# Fitting a minibinder to an ASCH domain

How do you grip a surface where charged and polar groups sit among tyrosines and exposed loops? Polar atoms give up water when buried and need new hydrogen-bond partners, while rings and aliphatic groups call for close packing. That is the problem posed by this site on an ASCH domain-containing protein from candidate division MSBL1.

Target sequence: MDRLFVPLKTEPFQWFRSGKKKWELRGISSQFNRDTVVPSRSVELRKGYNGESIWGIVDCVETFGSLESVVDNLDFRAIIPPTETRGGFLSRAKELLSGYDEFIAFRVLIEDKEK

Starting 67-residue minibinder: QPFTLAELRRRVFALRARFGKDGDLTPEELREYRRELAELFARFSPLSGLPEFRQIKKDARNAFASI

Folding the sequences together gives this model.
């Protein structure tokens, strides 16, 4: 199975690079669902469509019927590190993912740089 | 040029890649993206009854709705 392509905004990309972000959270779509996001699959985390990449592996996968259930089960700081409260996370996530009613979260294990 | 789901997917990807090249969009760029997307889907309206068309449209409209 080829890599999972994960284009990211600048801040989420840097959060993965720094190690503060462990989980990517997406609305369930044809690109991100239980058939495409599977444990052990290679992940390309890319800054936008044309930027630099960091590579990893899908560690574990969870699906949720609401953003409230996401924060009930996952550490929201590992998804959006700057958020300080459950309510702050939910407000931001609801704005960013407003078109979705089902969600998939996957933890990425970042690979070490090759020498 | 035939109006197929495959062609629609290709054009949607190209549009997303052009606007999302470095990952961040200004509010003006997002508005322009949405306008061009609406024009693209209007051109492919013969496919509008297909579930796949609706899914592609939803995914594309929300392409930059990510953490």
């Amino acid at each position: 199975m080829d890599r999972l392509f994960v284009p990211l905004k600048t801040e989420p990309f840097q959060w993965f690079r720094s190690g503060k972000k462990k989980w990517e959270l997406r609305g369930i779509s044809s690109q991100f669902n239980r058939d495409t996001v599977v444990p052990s699959r290679s992940v390309e985390l890319r800054k936008g469509y044309n930027g630099e990449s960091i590579w990893g592996i899908v560690d574990c996968v969870e699906t949720f019927g609401s953003l409230e259930s996401v924060v009930d089960n996952l550490d929201f700081r590992a998804i959006i590190p700057p958020t300080e409260t459950r309510g702050g996370f939910l407000s931001r996530a609801k704005e960013l993912l407003s078109g979705y009613d089902e969600f998939i979260a996957f933890r990425v294990l970042i690979e070490d740089k090759e020498k | 040029q035939p109006f197929t789901l495959a062609e629609l997917r290709r054009r949607v990807f190209a549009l997303r890649a052009r606007f999302g090249k470095d990952g961040d969009l200004t509010p003006e760029e997002l508005r322009e993206y949405r306008r061009e997307l609406a024009e693209l889907f209007a051109r492919f309206s013969p496919l509008s009854g297909l579930p796949e068309f609706r899914q592609i449209k939803k995914d594309a409209r929300n392409a930059f709705a990510s953490i």

All structures and binding effects here are computed predictions, not measurements. Each candidate edits the baseline, meaning the best binder so far.

## 1. G20M

Q: Binder loop residue G20 makes a backbone hydrogen bond with target Y49. How does G20M change predicted affinity?

A: It falls sharply. No reliable bound structure emerges, so the cause is unclear.

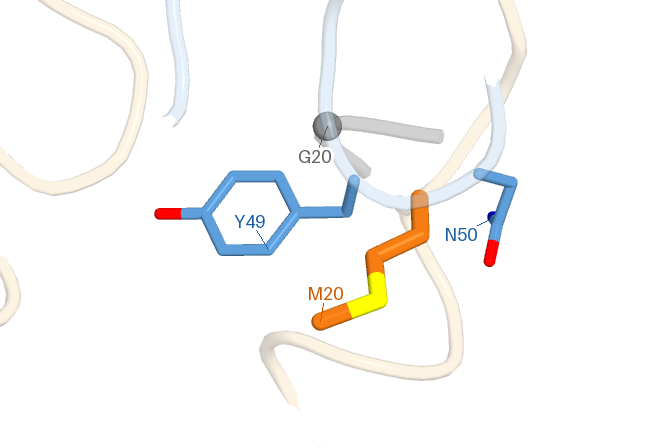
G20M beside target Y49 and N50, with the old residue gray, the new orange and the target blue. The close-ups each come from a single predicted structure, whose polar contacts are dashed; the text follows the consensus of the predictions, so the two can differ.

## 2. K21P

Q: Binder K21 pairs backbones with target Y49 and N50 and rests against N50. Does K21P retain, exceed or fall short of baseline binding?

A: It is predicted to fall far short, and its placement is too uncertain to show why.

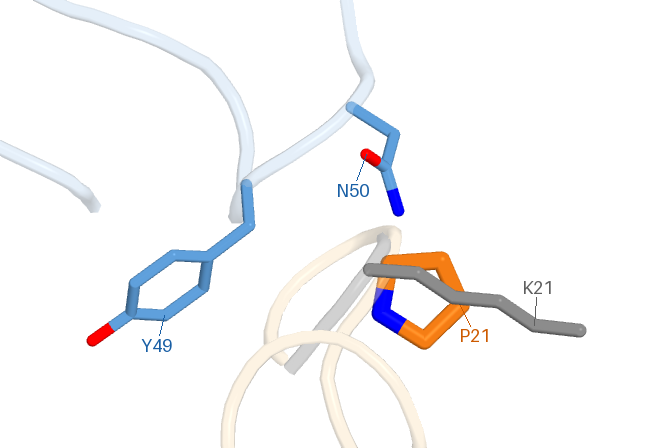
K21P with target Y49 and N50.

## 3. D59M

Q: D59, in binder helix 3, touches target S29 and hydrogen-bonds to S30. Does D59M compromise binding?

A: Yes, severely, in the prediction. There is no dependable structure, but methionine plausibly forfeits the serine bond.

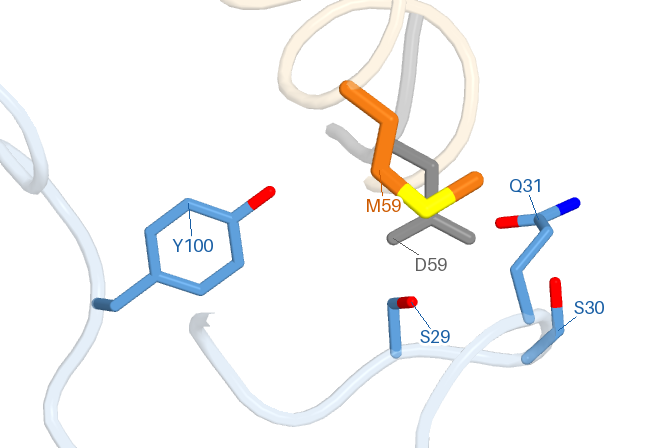
D59M with target S29, S30, Q31 and Y100.

## 4. K21Y and A65Y

Q: Binder K21 engages target Y49 and N50, while A65, in the binder's tail, grazes target L96 and L97. Does K21Y with A65Y enhance affinity?

A: No, predicted affinity is greatly diminished. The complex is uncertain, and neither tyrosine can be blamed individually.

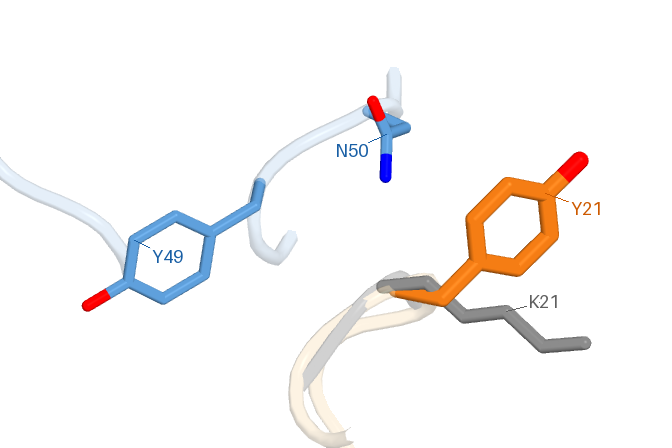
K21Y with target Y49 and N50.

## 5. K21H

Q: What does K21H, at that same contact with target Y49 and N50, do to the strength of the complex?

A: It is predicted to weaken it, with no trustworthy contacts to explain the loss.

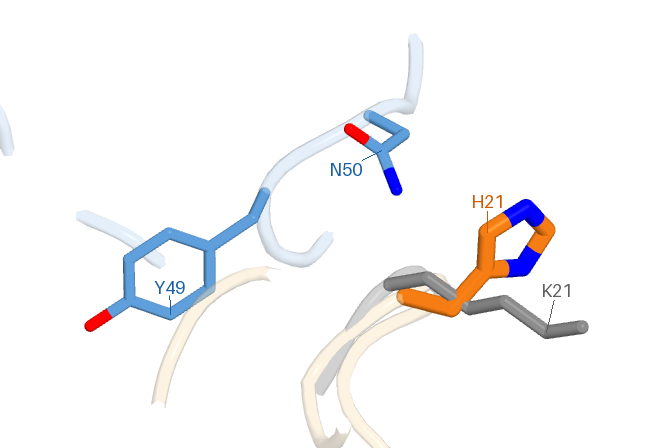
K21H with target Y49 and N50.

## 6. K58L and D59E

Q: In binder helix 3, K58 lies against target Y100, and D59 bonds to target S30. Does K58L with D59E damage the interface?

A: Yes, predicted binding suffers badly. The binder finds no convincing position, and the edits' effects cannot be separated.

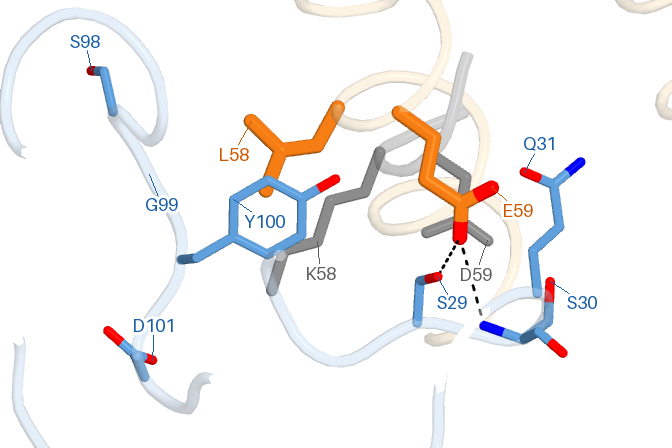
K58L and D59E with target S29, S30 and Y100.

## 7. G20M and K21P

Q: Binder G20 and K21 both meet the backbone of target Y49. How does combining G20M and K21P change predicted affinity?

A: It rises sharply, and both edits enter the baseline. M20 keeps its backbone bond and nestles against target K9 and Y49, while P21 bonds to the backbone of target Y49, N50 and G51. Binder G23 gains a backbone bond with target T10, and binder R16 loses its hydrogen bond to Y49.

Each edit alone fares much worse, so the benefit belongs to the pair. Perhaps proline restricts the loop to a shape that pays off only when methionine supplies packing.

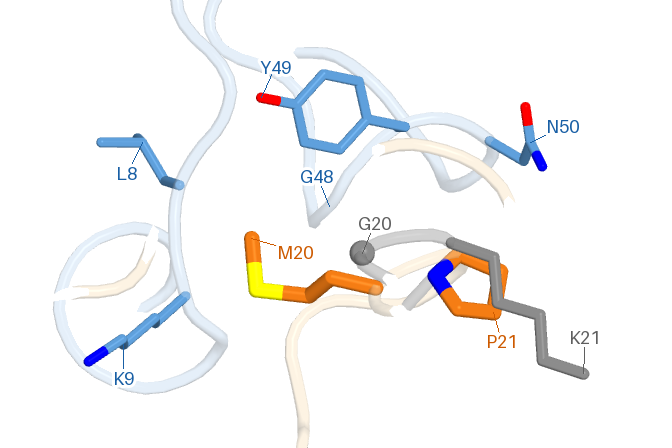
G20M and K21P with target K9, Y49 and N50.

## 8. Q55E and D59E

Q: In binder helix 3, Q55 skims target I28, S29 and S30, and D59 bonds to S30. Does Q55E with D59E retain, exceed or fall short of baseline binding?

A: It is predicted to retain it, and the baseline stays. E55 makes no lasting contact, while E59 preserves the bonds to target S30, suggesting that either acid can serve.

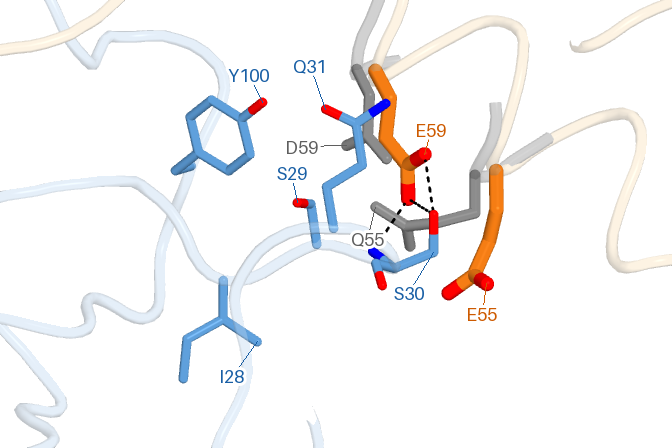
Q55E and D59E with target I28, S29 and S30.

## 9. R16L and P21T

Q: R16, in binder helix 1, leans on target Y49, and binder P21 bonds along the Y49 loop. Does R16L with P21T compromise binding?

A: Yes, a large loss is predicted. L16 still touches Y49, but T21 lacks the bond to target G51. That casts suspicion on threonine, although this pair cannot isolate it.

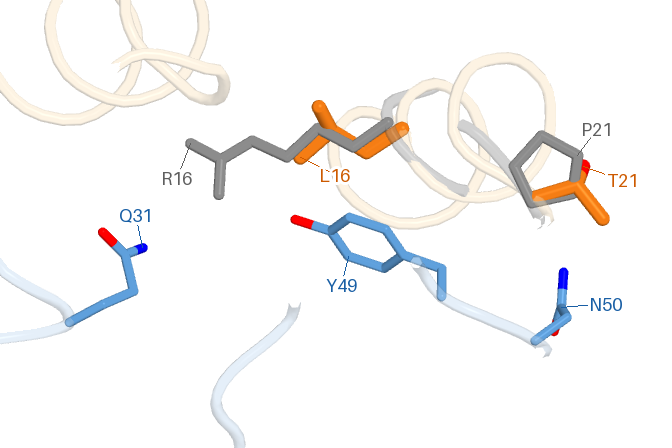
R16L and P21T with target Q31, Y49 and N50.

## 10. R16F

Q: Binder R16 rests on target Y49. Does R16F enhance affinity?

A: No, predicted affinity is comparable, and the edit is dropped. F16 meets Y49, but binder A17 loses contact with that tyrosine, possibly offsetting any gain.

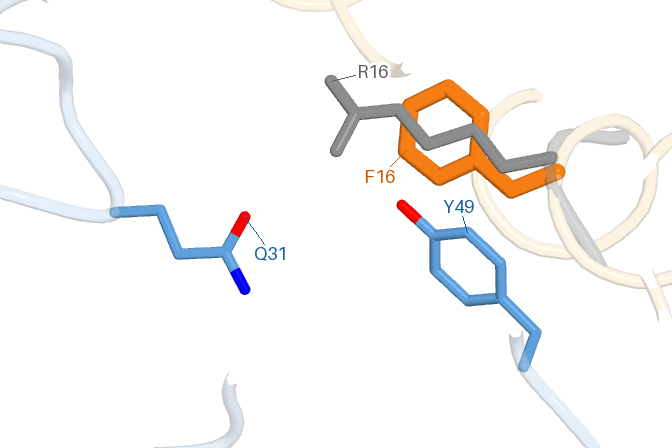
R16F with target Q31 and Y49.

## 11. P21R

Q: Binder P21 bonds to the backbone of target Y49, N50 and G51. What does P21R do to the strength of the complex?

A: It greatly weakens the modelled complex. R21 holds on to N50 but loses Y49 and G51. Despite added contacts nearby, the loop probably misses proline's rigidity.

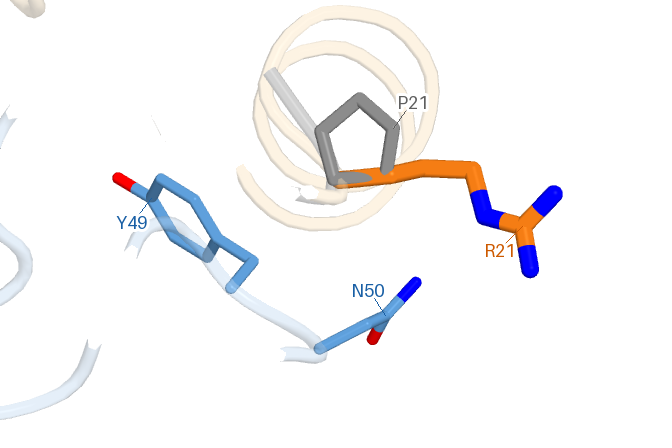
P21R with target Y49 and N50.

## 12. D24F and K58S

Q: Binder loop residue D24 hydrogen-bonds to target T10, while binder K58 bonds to target G99 and touches Y100. Does D24F with K58S damage the interface?

A: Yes, binding is expected to suffer. F24 merely rests against T10, and S58 makes no stable contact. Either lost hydrogen bond could contribute.

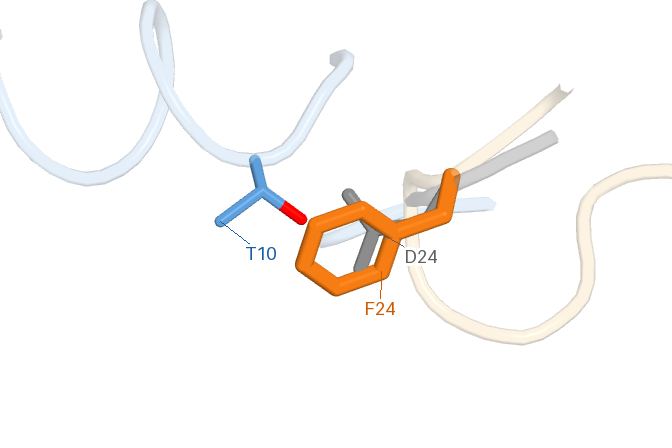
D24F with target T10.

## 13. F64I and S66H

Q: In the binder's tail, the F64 backbone bonds to target K9, and S66 brushes target L96. How does F64I with S66H change predicted affinity?

A: It falls steeply. I64 keeps the K9 bond, and H66 adds bonds to target P7 and R26. However, binder G23 loses target T10, and binder D59 loses target S29. The new contacts may come at the expense of fit elsewhere.

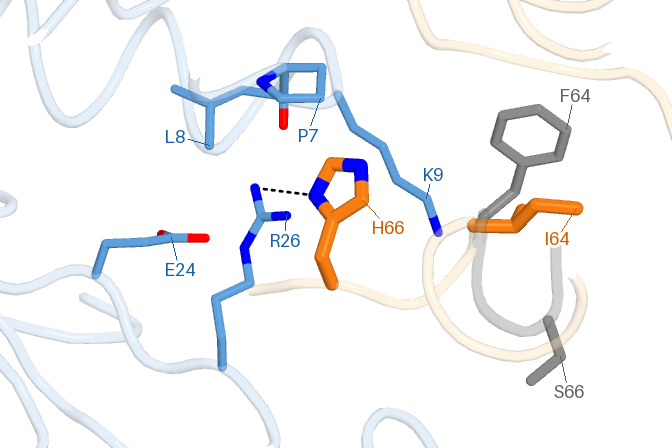
F64I and S66H with target P7, K9 and R26, the old binder overlaid on the new pose.

## 14. K58N and D59Y

Q: Binder K58 contacts target G99 and Y100, and binder D59 bonds to target S30. Does K58N with D59Y retain, exceed or fall short of baseline binding?

A: It falls far short in the prediction. N58 contacts target S29 and Y100, while Y59 reaches target Q31 and Y49. These contacts apparently cannot replace the bonds to S30 and G99.

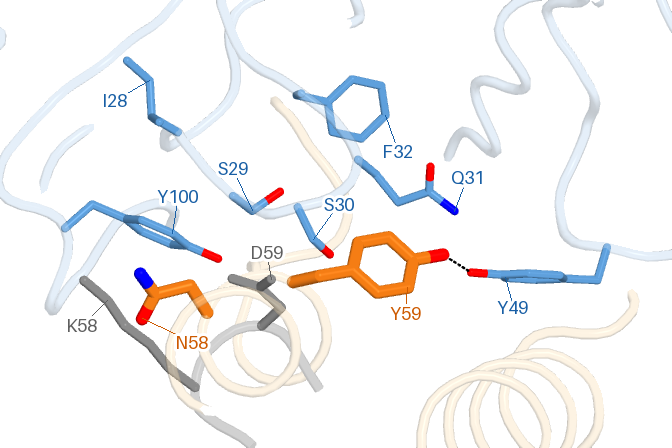
K58N and D59Y with target S29, S30, Q31, Y49 and Y100.

## 15. R16L

Q: Binder R16 still lies against target Y49. Does R16L alone compromise binding?

A: No, predicted binding improves, and L16 joins the baseline. Its partner is still Y49, so contacts alone do not explain the gain. A compact hydrophobic group may suit that ring better than charged arginine or bulkier phenylalanine. This also points to P21T as the liability in candidate 9.

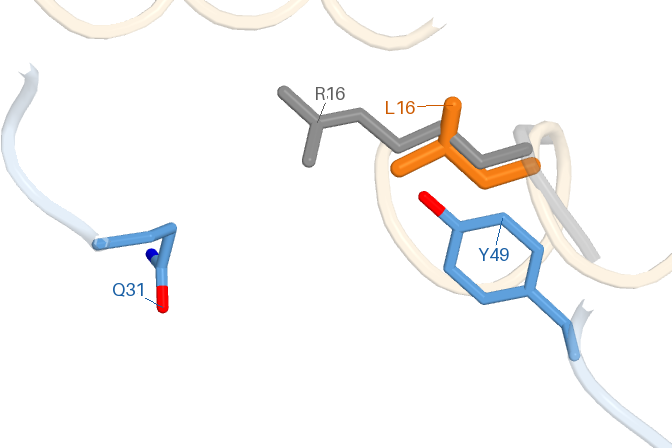
R16L with target Q31 and Y49.

## 16. S66T

Q: In this baseline, binder S66 sits against target R26. Does S66T enhance affinity?

A: Yes, predicted affinity is enhanced, and the edit is kept. T66 retains R26 and adds backbone bonds to target K9 and L96. Binder N62 gains a bond to target Y100, though binder I67 loses target I79, A93 and L96. Threonine's branched side chain may steady the tail in a shape suited to hydrogen bonding.

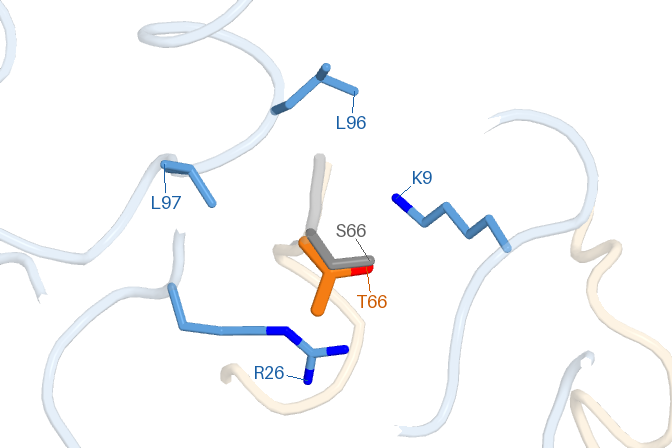
S66T with target K9, R26, L96 and L97.

## What this target wants

The best design carries R16L, G20M, K21P and S66T, and is predicted to bind far better than the start, with a confidently modelled interface.

Final sequence: QPFTLAELRRRVFALLARFMPDGDLTPEELREYRRELAELFARFSPLSGLPEFRQIKKDARNAFATI

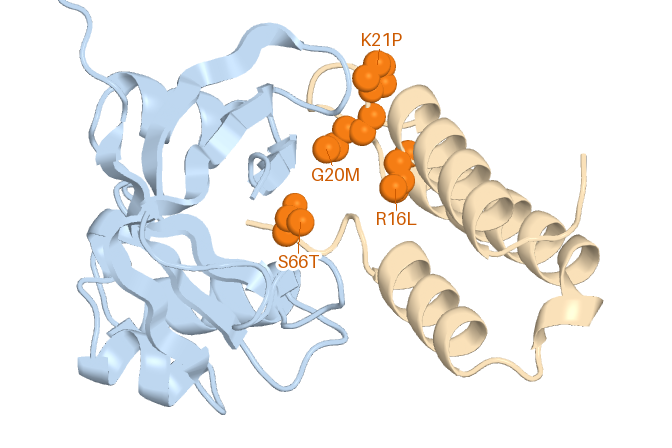
The final complex, with the target pale blue, the binder pale orange and side chains changed from the start as orange spheres.

The predictions favor surrounding target Y49 with hydrophobic side chains: binder F13, a compact leucine at 16 and methionine at 20. That methionine needs proline at 21, whose backbone meets the target's Y49 to G51 stretch. Neither helps alone, and every other replacement tried at 21 appears in a poorer candidate.

At the polar contacts, they favor binder D24 facing target T10 and an acid at binder position 59 facing target S30. Binder K58 is prudent to keep, though it is never edited alone. In the binder's tail, they favor threonine at 66, with backbone bonds to target K9 and L96, while binder I67 fits against target L25, I80 and L97.

The predictions argue against splitting the methionine and proline pair or trading those acids for large uncharged groups. They also caution against judging an edit by its new contacts alone, since several candidates gain contacts and still lose predicted affinity.